Sequence edits to a minibinder against a Massilia choice-of-anchor J domain-containing protein

The starting design was a 92-residue minibinder that met its target, a choice-of-anchor J domain-containing protein from Massilia, mainly through its fifth β-strand. The effects reported here, like the structures, came from computational prediction and may not reflect real binding.

Target sequence: MKGLSAKTMCAAATLSLAALGSTTARASGLEILNEGFGSVSGLNGWVQVNDSLPPGSGWLQGNPGLFSAQAGAADSYAAASFLGAANGSGTVDNWLITPTLDLYGATVLDFFSRGTGTPGFNDVLEVRFSSGASADPSSFTTLLATLGGNGNYPSSWQHDLVGVDFTGSGRFAFRYVGAADSLNYVGLDTVSVITAIPEPSHWMMLALGMGLLPLLGRAARKS

Starting binder sequence: GITVKVSVDLSDGIDVEYEVVYDEDEGIVYVKVEIVEDGEVVAELESEFDTAIPYEFIATKLKHKYTGDIYVVEIAFDAIEEIVTIVVTEKN

The two are predicted to dock like this:
Amino acid sequence: MKGLSAKTMCAAATLSLAALGSTTARASGLEILNEGFGSVSGLNGWVQVNDSLPPGSGWLQGNPGLFSAQAGAADSYAAASFLGAANGSGTVDNWLITPTLDLYGATVLDFFSRGTGTPGFNDVLEVRFSSGASADPSSFTTLLATLGGNGNYPSSWQHDLVGVDFTGSGRFAFRYVGAADSLNYVGLDTVSVITAIPEPSHWMMLALGMGLLPLLGRAARKS
Amino acid sequence: GITVKVSVDLSDGIDVEYEVVYDEDEGIVYVKVEIVEDGEVVAELESEFDTAIPYEFIATKLKHKYTGDIYVVEIAFDAIEEIVTIVVTEKN
């Protein structure tokens, strides 16, 4: 048997046969982060770490002259570039790390990214996860995705989803990394995290049922 | 008026052309940079700057469409002093 009935308490109540019309309305998840990068310098709760050698800029406000944001105002995206290493020489290693998030099991990180389309560069964006509240780059040992790195970062906004199945505190990180000579410029936009909705405990479900039973029994007897 | 300052470090026969247009109604300064060889545009960049931002800086790499030579193009806009600075450097 599938766990369909547990999901249905969100909705199935059987409206119809397609009734459970994807049950979509239920179990849609809890959105715990939605960031459009209106102000990269003003990101509350986010952490930037520049591990570039020698260190240059961090993640920056997007420039529409290179390309416009995926959504929102033309500059409303986060950008990273080869100048993460000072004077564009050396090794870039720039981290953009989410606030600490409370995860409840199945969790999806949803984002858009793109490059400039100029050939001859090998931009790389890693997406990583760490359990706990540490924003130290060394804690992000779970690699969820590597975007680019094959000499052809897409020149249009690409939609990607990655996931973890974890209950507890955690953070996601976006890492722009590589030899500065190989890198150019990438954009990151419309970051969202959706986690599972916490389920009531058995005691809570039992209490809810007991509260309803008297009501239903009262109605039935009074007929 | 917007003052434009340009600095180049390019091989012989490679020139930079630029255009700066201020849209006062939108509060945006448009900057176009073209790298030109023998009268032909071989790389180009268009960018825009919001005059509400006091200082804005971009940098990107462009590639010569025939030779593959790499150019680093840096553009800064100082909205307070009304200065656009363009620096173009041939990489190696």
């Amino acid at each position: 048997m599938k766990g369909l009935s547990a999901k249905t308490m969100c909705a199935a109540a059987t409206l119809s046969l397609a009734a459970l019309g994807s049950t979509t309305a239920r179990a849609s998840g809890l959105e715990i982060l939605n960031e459009g990068f209106g102000s990269v310098s003003g990101l509350n709760g986010w952490v930037q770490v520049n591990d570039s050698l020698p260190p240059g800029s961090g993640w920056l406000q997007g420039n529409p002259g290179l390309f416009s944001a995926q959504a929102g105002a033309a500059d409303s995206y986060a950008a990273a570039s080869f100048l993460g290493a000072a004077n564009g020489s050396g090794t870039v290693d720039n981290w953009l790390i989410t606030p600490t998030l409370d995860l409840y099991g199945a969790t999806v990180l949803d984002f858009f990214s793109r490059g400039t389309g100029t050939p001859g560069f090998n931009d790389v964006l890693e997406v990583r996860f760490s359990s706990g509240a540490s924003a130290d780059p060394s804690s992000f040992t779970t690699l969820l995705a590597t975007l680019g790195g094959n000499g052809n970062y897409p020149s249009s906004w690409q939609h990607d989803l990655v996931g973890v199945d974890f209950t507890g505190s955690g953070r996601f990180a976006f890492r722009y990394v590589g030899a500065a000579d190989s890198l150019n410029y990438v954009g990151l936009d419309t970051v969202s995290v959706i986690t599972a909705i916490p389920e009531p405990s058995h005691w809570m479900m039992l209490a809810l049922g007991m509260g309803l039973l008297p009501l239903l029994g009262r109605a039935a007897r009074k007929s | 008026g917007i003052t434009v300052k340009v600095s180049v470090d390019l091989s012989d026969g490679i020139d930079v052309e630029y255009e700066v247009v201020y849209d006062e109604d939108e509060g945006i300064v448009y900057v176009k940079v073209e790298i030109v060889e023998d009268g032909e545009v071989v790389a180009e960049l268009e960018s825009e700057f919001d005059t509400a931002i006091p200082y804005e800086f971009i940098a990107t790499k462009l590639k010569h469409k025939y030779t593959g030579d790499i150019y680093v193009v840096e553009i800064a806009f100082d909205a307070i002093e009304e200065i656009v600075t363009i620096v173009v450097t041939e990489k190696n």

On that strand, binder Phe57 and Ala59 lay against the target's helical Phe82–Leu83 segment, while Ile58, Thr60 and Lys63 met target loops. Binder Lys61 rested against target Phe82, Phe121 and Asn184 and hydrogen-bonded to the backbone of Ala180, Asp181 and Leu183. From a binder loop, Lys91 formed a salt bridge with target Asp181. Each trial was compared with the parent sequence, the best design up to that point.

The predicted outcome of the first trial, p.Leu62Met, was a complex of about unchanged stability. Binder Leu62, on strand 5, had only grazed target Thr118, and methionine, similarly hydrophobic, grazed Thr118 and Phe121. Binder Lys63 gained contact with target Phe121, while Phe57 and Ala59 loosened against the target helix. The parent sequence was kept.

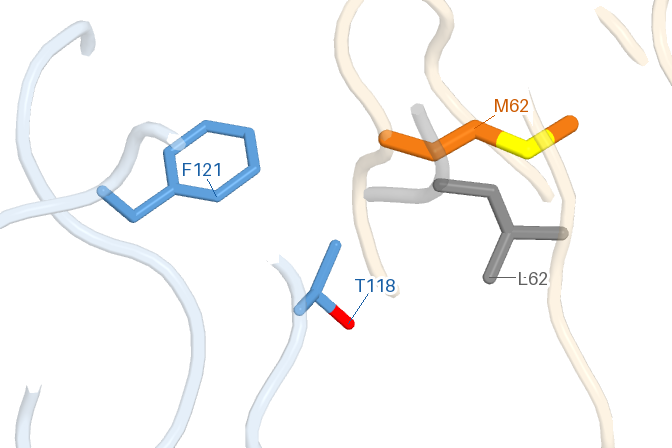
The p.Leu62Met edit near target Thr118 and Phe121, with the old side chain in gray, the new one in orange and target residues in blue. Each close-up shows one of several predicted models, with close polar atoms joined by dashes; the text goes by what most predictions agree on, which may be fewer bonds.

When p.Lys91Leu was tried, modelled binding dropped. Leucine could not replace the binder lysine's salt bridge to target Asp181, and the variant could not be placed reliably on the target. The charge pair probably helped to position the binder. The edit was discarded.

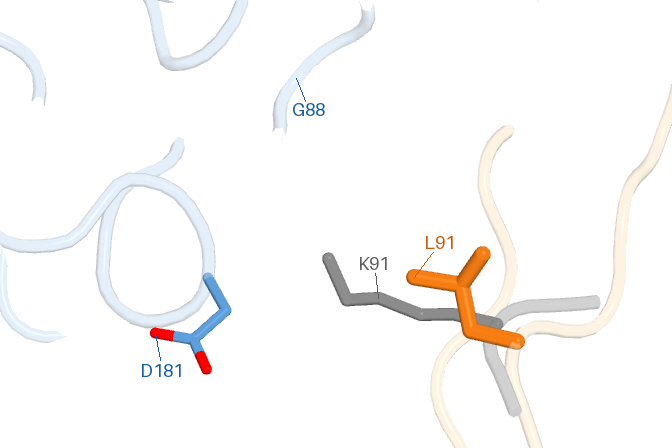
The p.Lys91Leu edit with target Gly88 and Asp181.

With p.Phe57Lys, predicted binding improved. The binder's aromatic ring had leaned on target Leu83, whereas the lysine only brushed target Asn63. Nearby, binder Glu56 gained a hydrogen bond to the target Gly65 backbone and Ile58 settled against that glycine, although Ala59 and Ile70 lost packing. Removing the ring may have let the strand sit better along the target loop. This variant became the parent sequence.

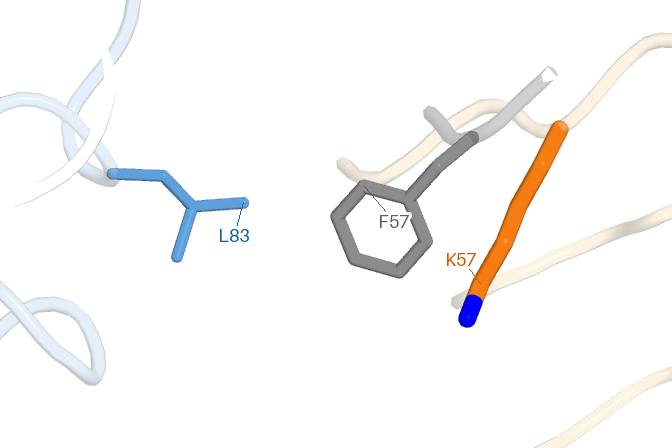
The p.Phe57Lys edit with target Leu83.

The binder carrying p.Ala59Val far outperformed the parent sequence in computed binding. Binder Ala59 had by then been only in slight contact with target Leu66, Phe82 and Leu83; valine packed against Leu83, and the backbone of binder Lys57 gained a hydrogen bond to target Asn63. Valine favors β-strands, and its extra methyl groups plausibly filled space beside the hydrophobic helix. The edit was carried forward.

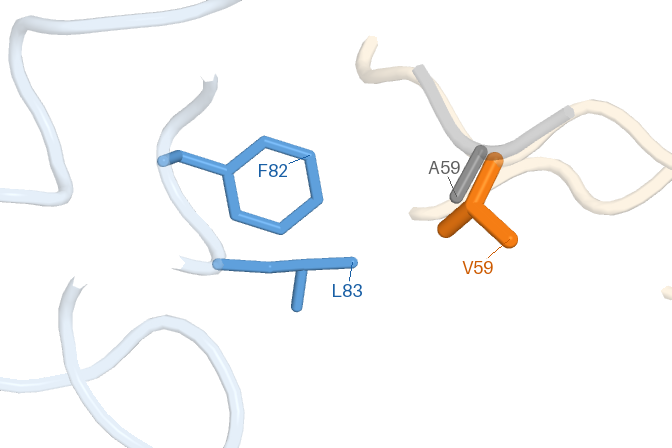
The p.Ala59Val edit with target Phe82 and Leu83.

The binder was next changed by p.Lys63Asp, and a large impairment of binding was predicted. Binder Lys63 had lain along target Gly120 and Phe121, hydrogen-bonding to the Gly120 backbone. With aspartate, no dependable arrangement emerged. Its short side chain cannot donate that bond, and its charge may have been repelled by target Asp181. Lysine was retained.

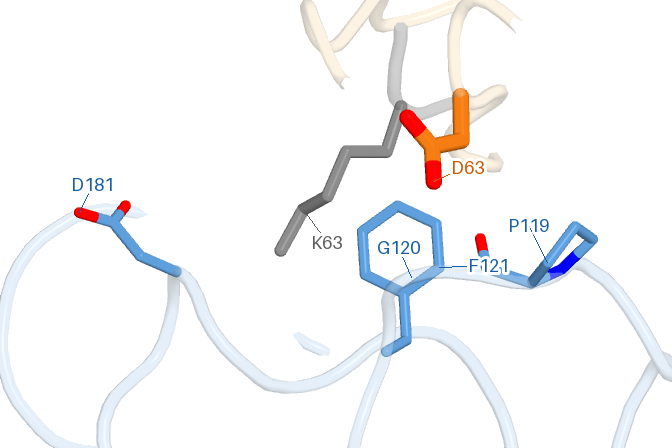
The p.Lys63Asp edit with target Pro119, Gly120, Phe121 and Asp181.

For modelled binding, p.Glu48Gln + p.Lys63Arg was roughly neutral. Binder residue 48, on strand 4, skimmed target Pro64 and Gly65 in either form. Arginine preserved the lysine's contacts and added a hydrogen bond to the target Asp181 backbone, but the pair brought no clear gain and was not adopted.

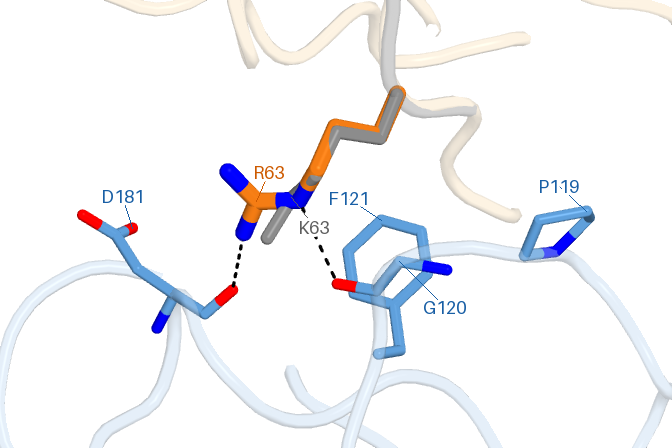
The p.Lys63Arg edit with target Pro119, Gly120, Phe121 and Asp181.

The computed outcome of p.Leu62Arg was a strongly destabilized complex. Where binder Leu62 had lightly touched target Thr118 and Phe121, arginine pressed against Thr118 and hydrogen-bonded to it. These contacts did not explain the loss. Since methionine had been tolerated, the position may suit an uncharged, hydrophobic side chain. Leucine stayed.

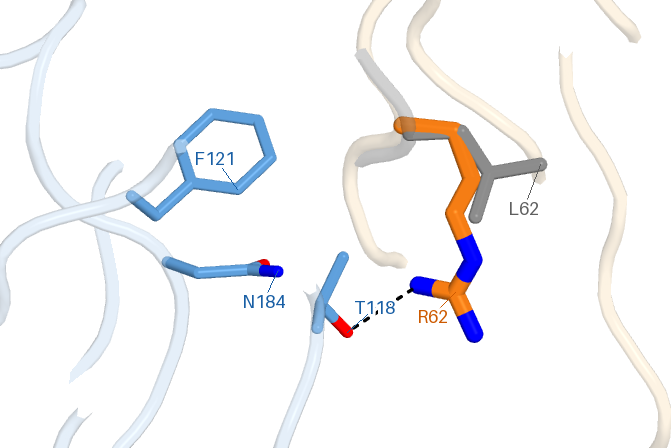
The p.Leu62Arg edit with target Thr118, Phe121 and Asn184.

On trying p.Lys61Glu + p.Leu62Gln, predicted binding fell sharply. The binder adopted a different pose, with its Glu61 against target Thr23 and its Gln62 making no lasting contact. Glutamate could not donate the hydrogen bonds that lysine had made to the backbone of target Ala180 and Leu183, a likely contributor, although the edits were not separated. Both were dropped.

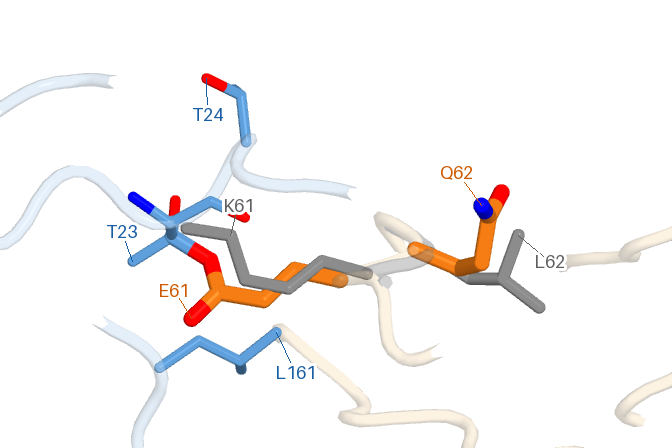
The p.Lys61Glu + p.Leu62Gln edits with target Thr23, Thr24 and Leu161, the old binder overlaid on the new pose.

With p.Val59Tyr + p.Ile70Lys, modelled binding weakened greatly and the binder's placement became uncertain. Binder Val59 had rested on target Leu83, and Ile70, on strand 6, on target Asp181. Tyrosine may have been too bulky beside the helix, or lysine may have disturbed packing around position 70. The parent sequence stood.

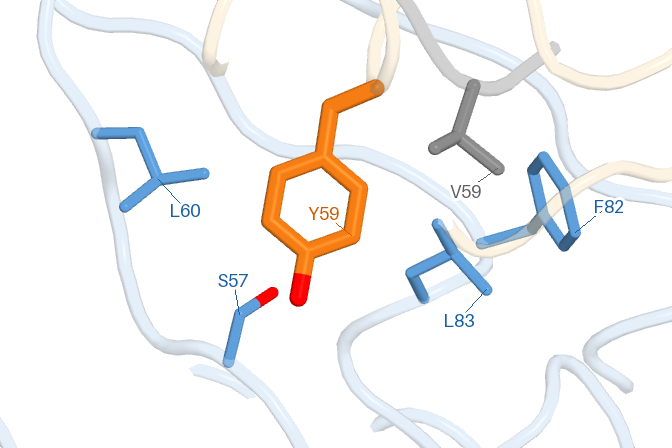
The p.Val59Tyr edit with target Ser57, Leu60, Phe82 and Leu83.

The variant carrying p.Lys61Phe + p.Leu62Pro fell far short of the parent sequence in predicted binding, and had no reliable position on the target. Phenylalanine lacked the amino group with which binder Lys61 had bonded to the target backbone, and proline, replacing the lightly engaged Leu62, tends to disrupt strands. Either could have been responsible, and neither was kept.

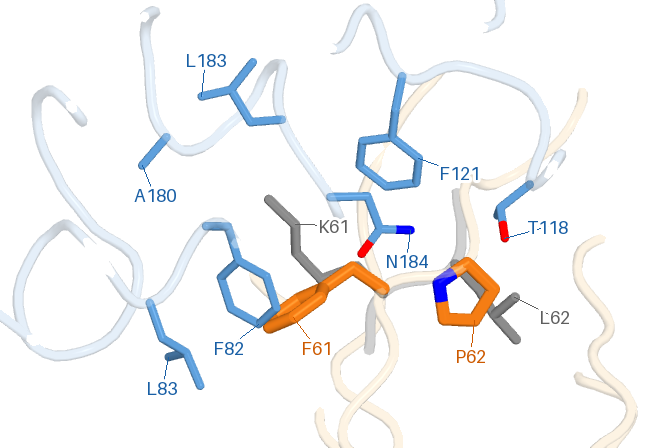
The p.Lys61Phe + p.Leu62Pro edits overlaid on the earlier design's pose, with target residues including Phe82, Thr118, Phe121 and Asn184.

The binder was then changed by p.Glu56Asn + p.Lys63Arg, and a large enhancement of binding was predicted. On strand 5, binder residue 56 exchanged its hydrogen bond to the target Gly65 backbone for one to target Asn63. Binder Arg63 again reached the target Asp181 backbone while holding Gly120 and Phe121. Its earlier neutral pairing hinted that the asparagine mattered more, but neither edit was tested alone. Both entered the parent sequence.

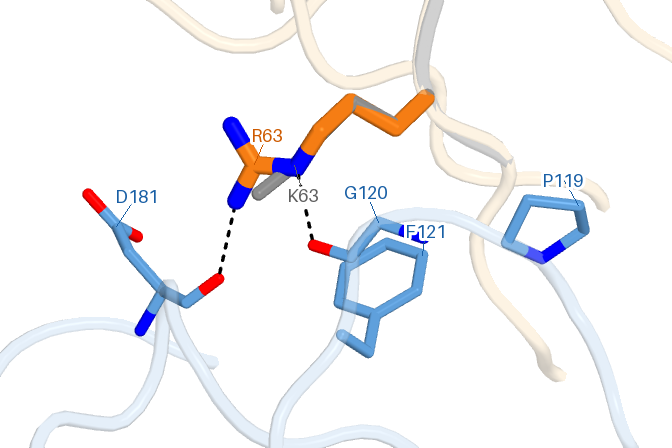
The p.Lys63Arg edit, made alongside p.Glu56Asn, with target Pro119, Gly120, Phe121 and Asp181.

For computed binding, p.Ser47Thr + p.Asn56Gln was detrimental. Binder Thr47, on strand 4, hydrogen-bonded to the backbone of target Gly65, which serine had scarcely reached. Binder Gln56, however, lost the bond to target Asn63 and found no steady replacement. An amide one methylene longer may have fitted poorly, though threonine could also have contributed. The pair was set aside.

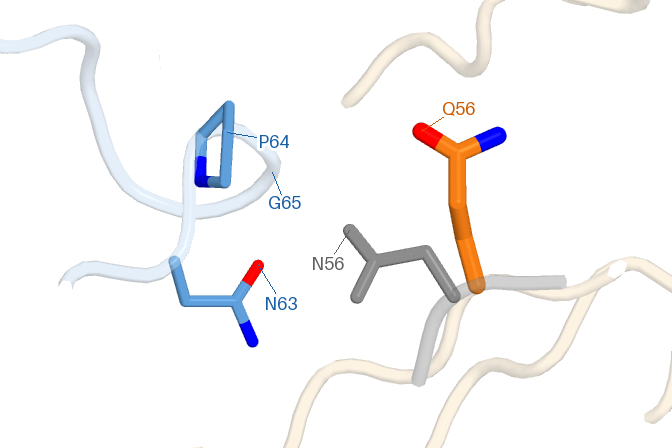
The p.Asn56Gln edit with target Asn63, Pro64 and Gly65.

The predicted outcome of p.Thr60Ile + p.Arg63Lys was little change in the stability of the complex. Binder Ile60 gave up threonine's hydrogen bond to target Asn184 but nestled against Leu66, Asn184 and Tyr185. Binder Lys63 lost the bond to the target Asp181 backbone and kept the other contacts. Broader packing may have offset the lost bonds, or each edit may have mattered little. The parent sequence was unchanged.

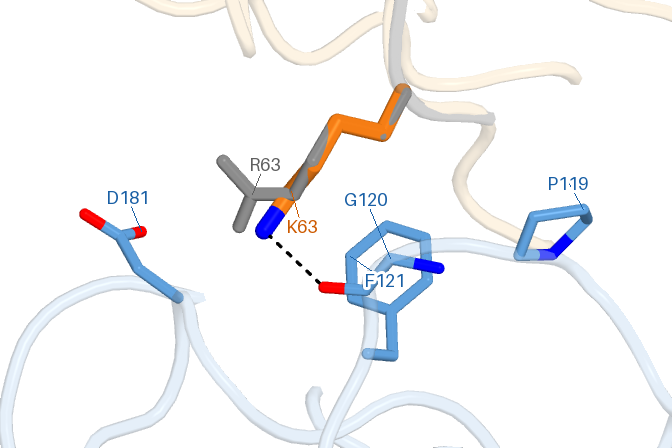
The p.Arg63Lys edit with target Pro119, Gly120, Phe121 and Asp181.

When p.Lys61Tyr + p.Lys91His was tried, modelled binding dropped steeply and no trustworthy pose was found. The edits removed both binder Lys61, with its bonds to the target backbone, and Lys91, which had hydrogen-bonded to target Ser89 and paired with Asp181. Tyrosine and the mostly uncharged histidine were probably poor substitutes for long, positive side chains, though their shares were unresolved. Both lysines were retained.

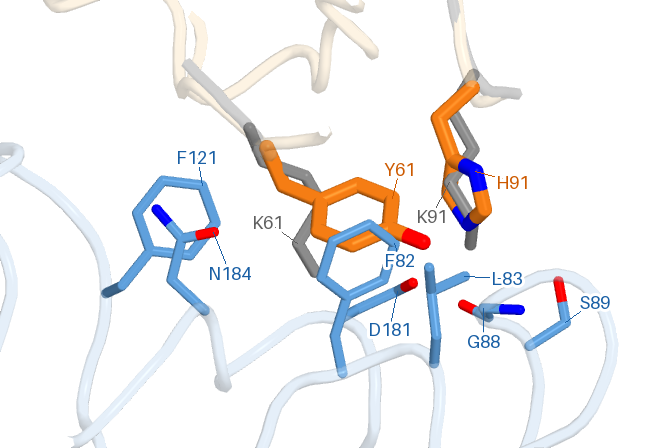
The p.Lys61Tyr + p.Lys91His edits overlaid on the earlier design's pose, with target residues including Phe82, Ser89, Phe121 and Asp181.

With p.Glu46Thr, predicted binding held about steady. Binder residue 46, on strand 4, made no sustained target contact as either glutamate or threonine, which probably explained the indifference. The edit was not adopted.

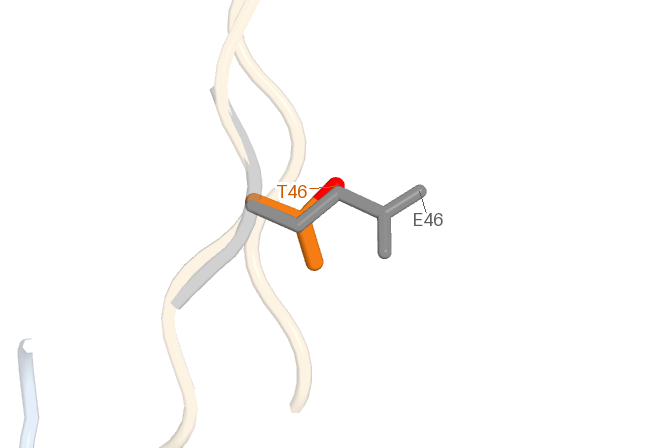
The p.Glu46Thr edit, with no target residue near enough to be drawn.

The best design overall carried p.Glu56Asn + p.Phe57Lys + p.Ala59Val + p.Lys63Arg. It had a confidently modelled interface and far better predicted binding than the starting design.

Final binder sequence: GITVKVSVDLSDGIDVEYEVVYDEDEGIVYVKVEIVEDGEVVAELESEFDTAIPYNKIVTKLRHKYTGDIYVVEIAFDAIEEIVTIVVTEKN

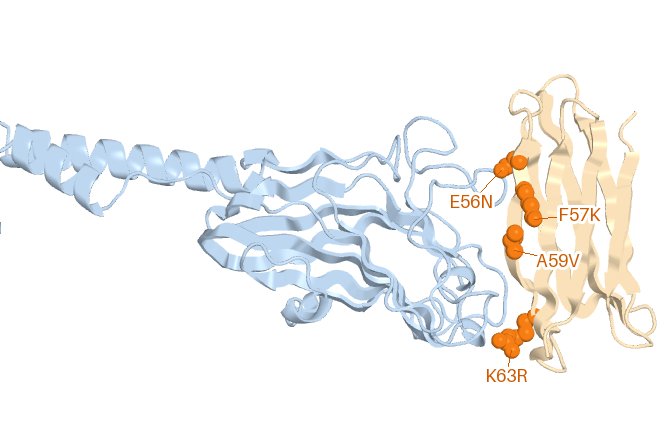
The final complex, with the target in pale blue, the binder in pale orange and side chains that differ from the start as orange spheres.

Taken together, the predictions favored a binder strand running from the target's Asn63–Leu66 loop, past Phe82 and Leu83, to Gly120 and Phe121. At the first loop, they favored a short amide at binder position 56 to bond with target Asn63, and lysine over phenylalanine at 57. Binder Ile58 and Thr60 covered target Leu66, with isoleucine at 60 tolerated in a paired edit. The target's hydrophobic helix was best met by a compact, branched valine at 59.

Around target Asp181 and the neighboring backbone, the predictions favored long, positive binder side chains: lysine at 61 and 91, and lysine or arginine at 63. Position 62 accepted leucine or methionine. They disfavored aspartate at 63, arginine at 62 and leucine at 91. Every replacement of Lys61 and tyrosine at 59 also fared badly, although each was tested only alongside another edit.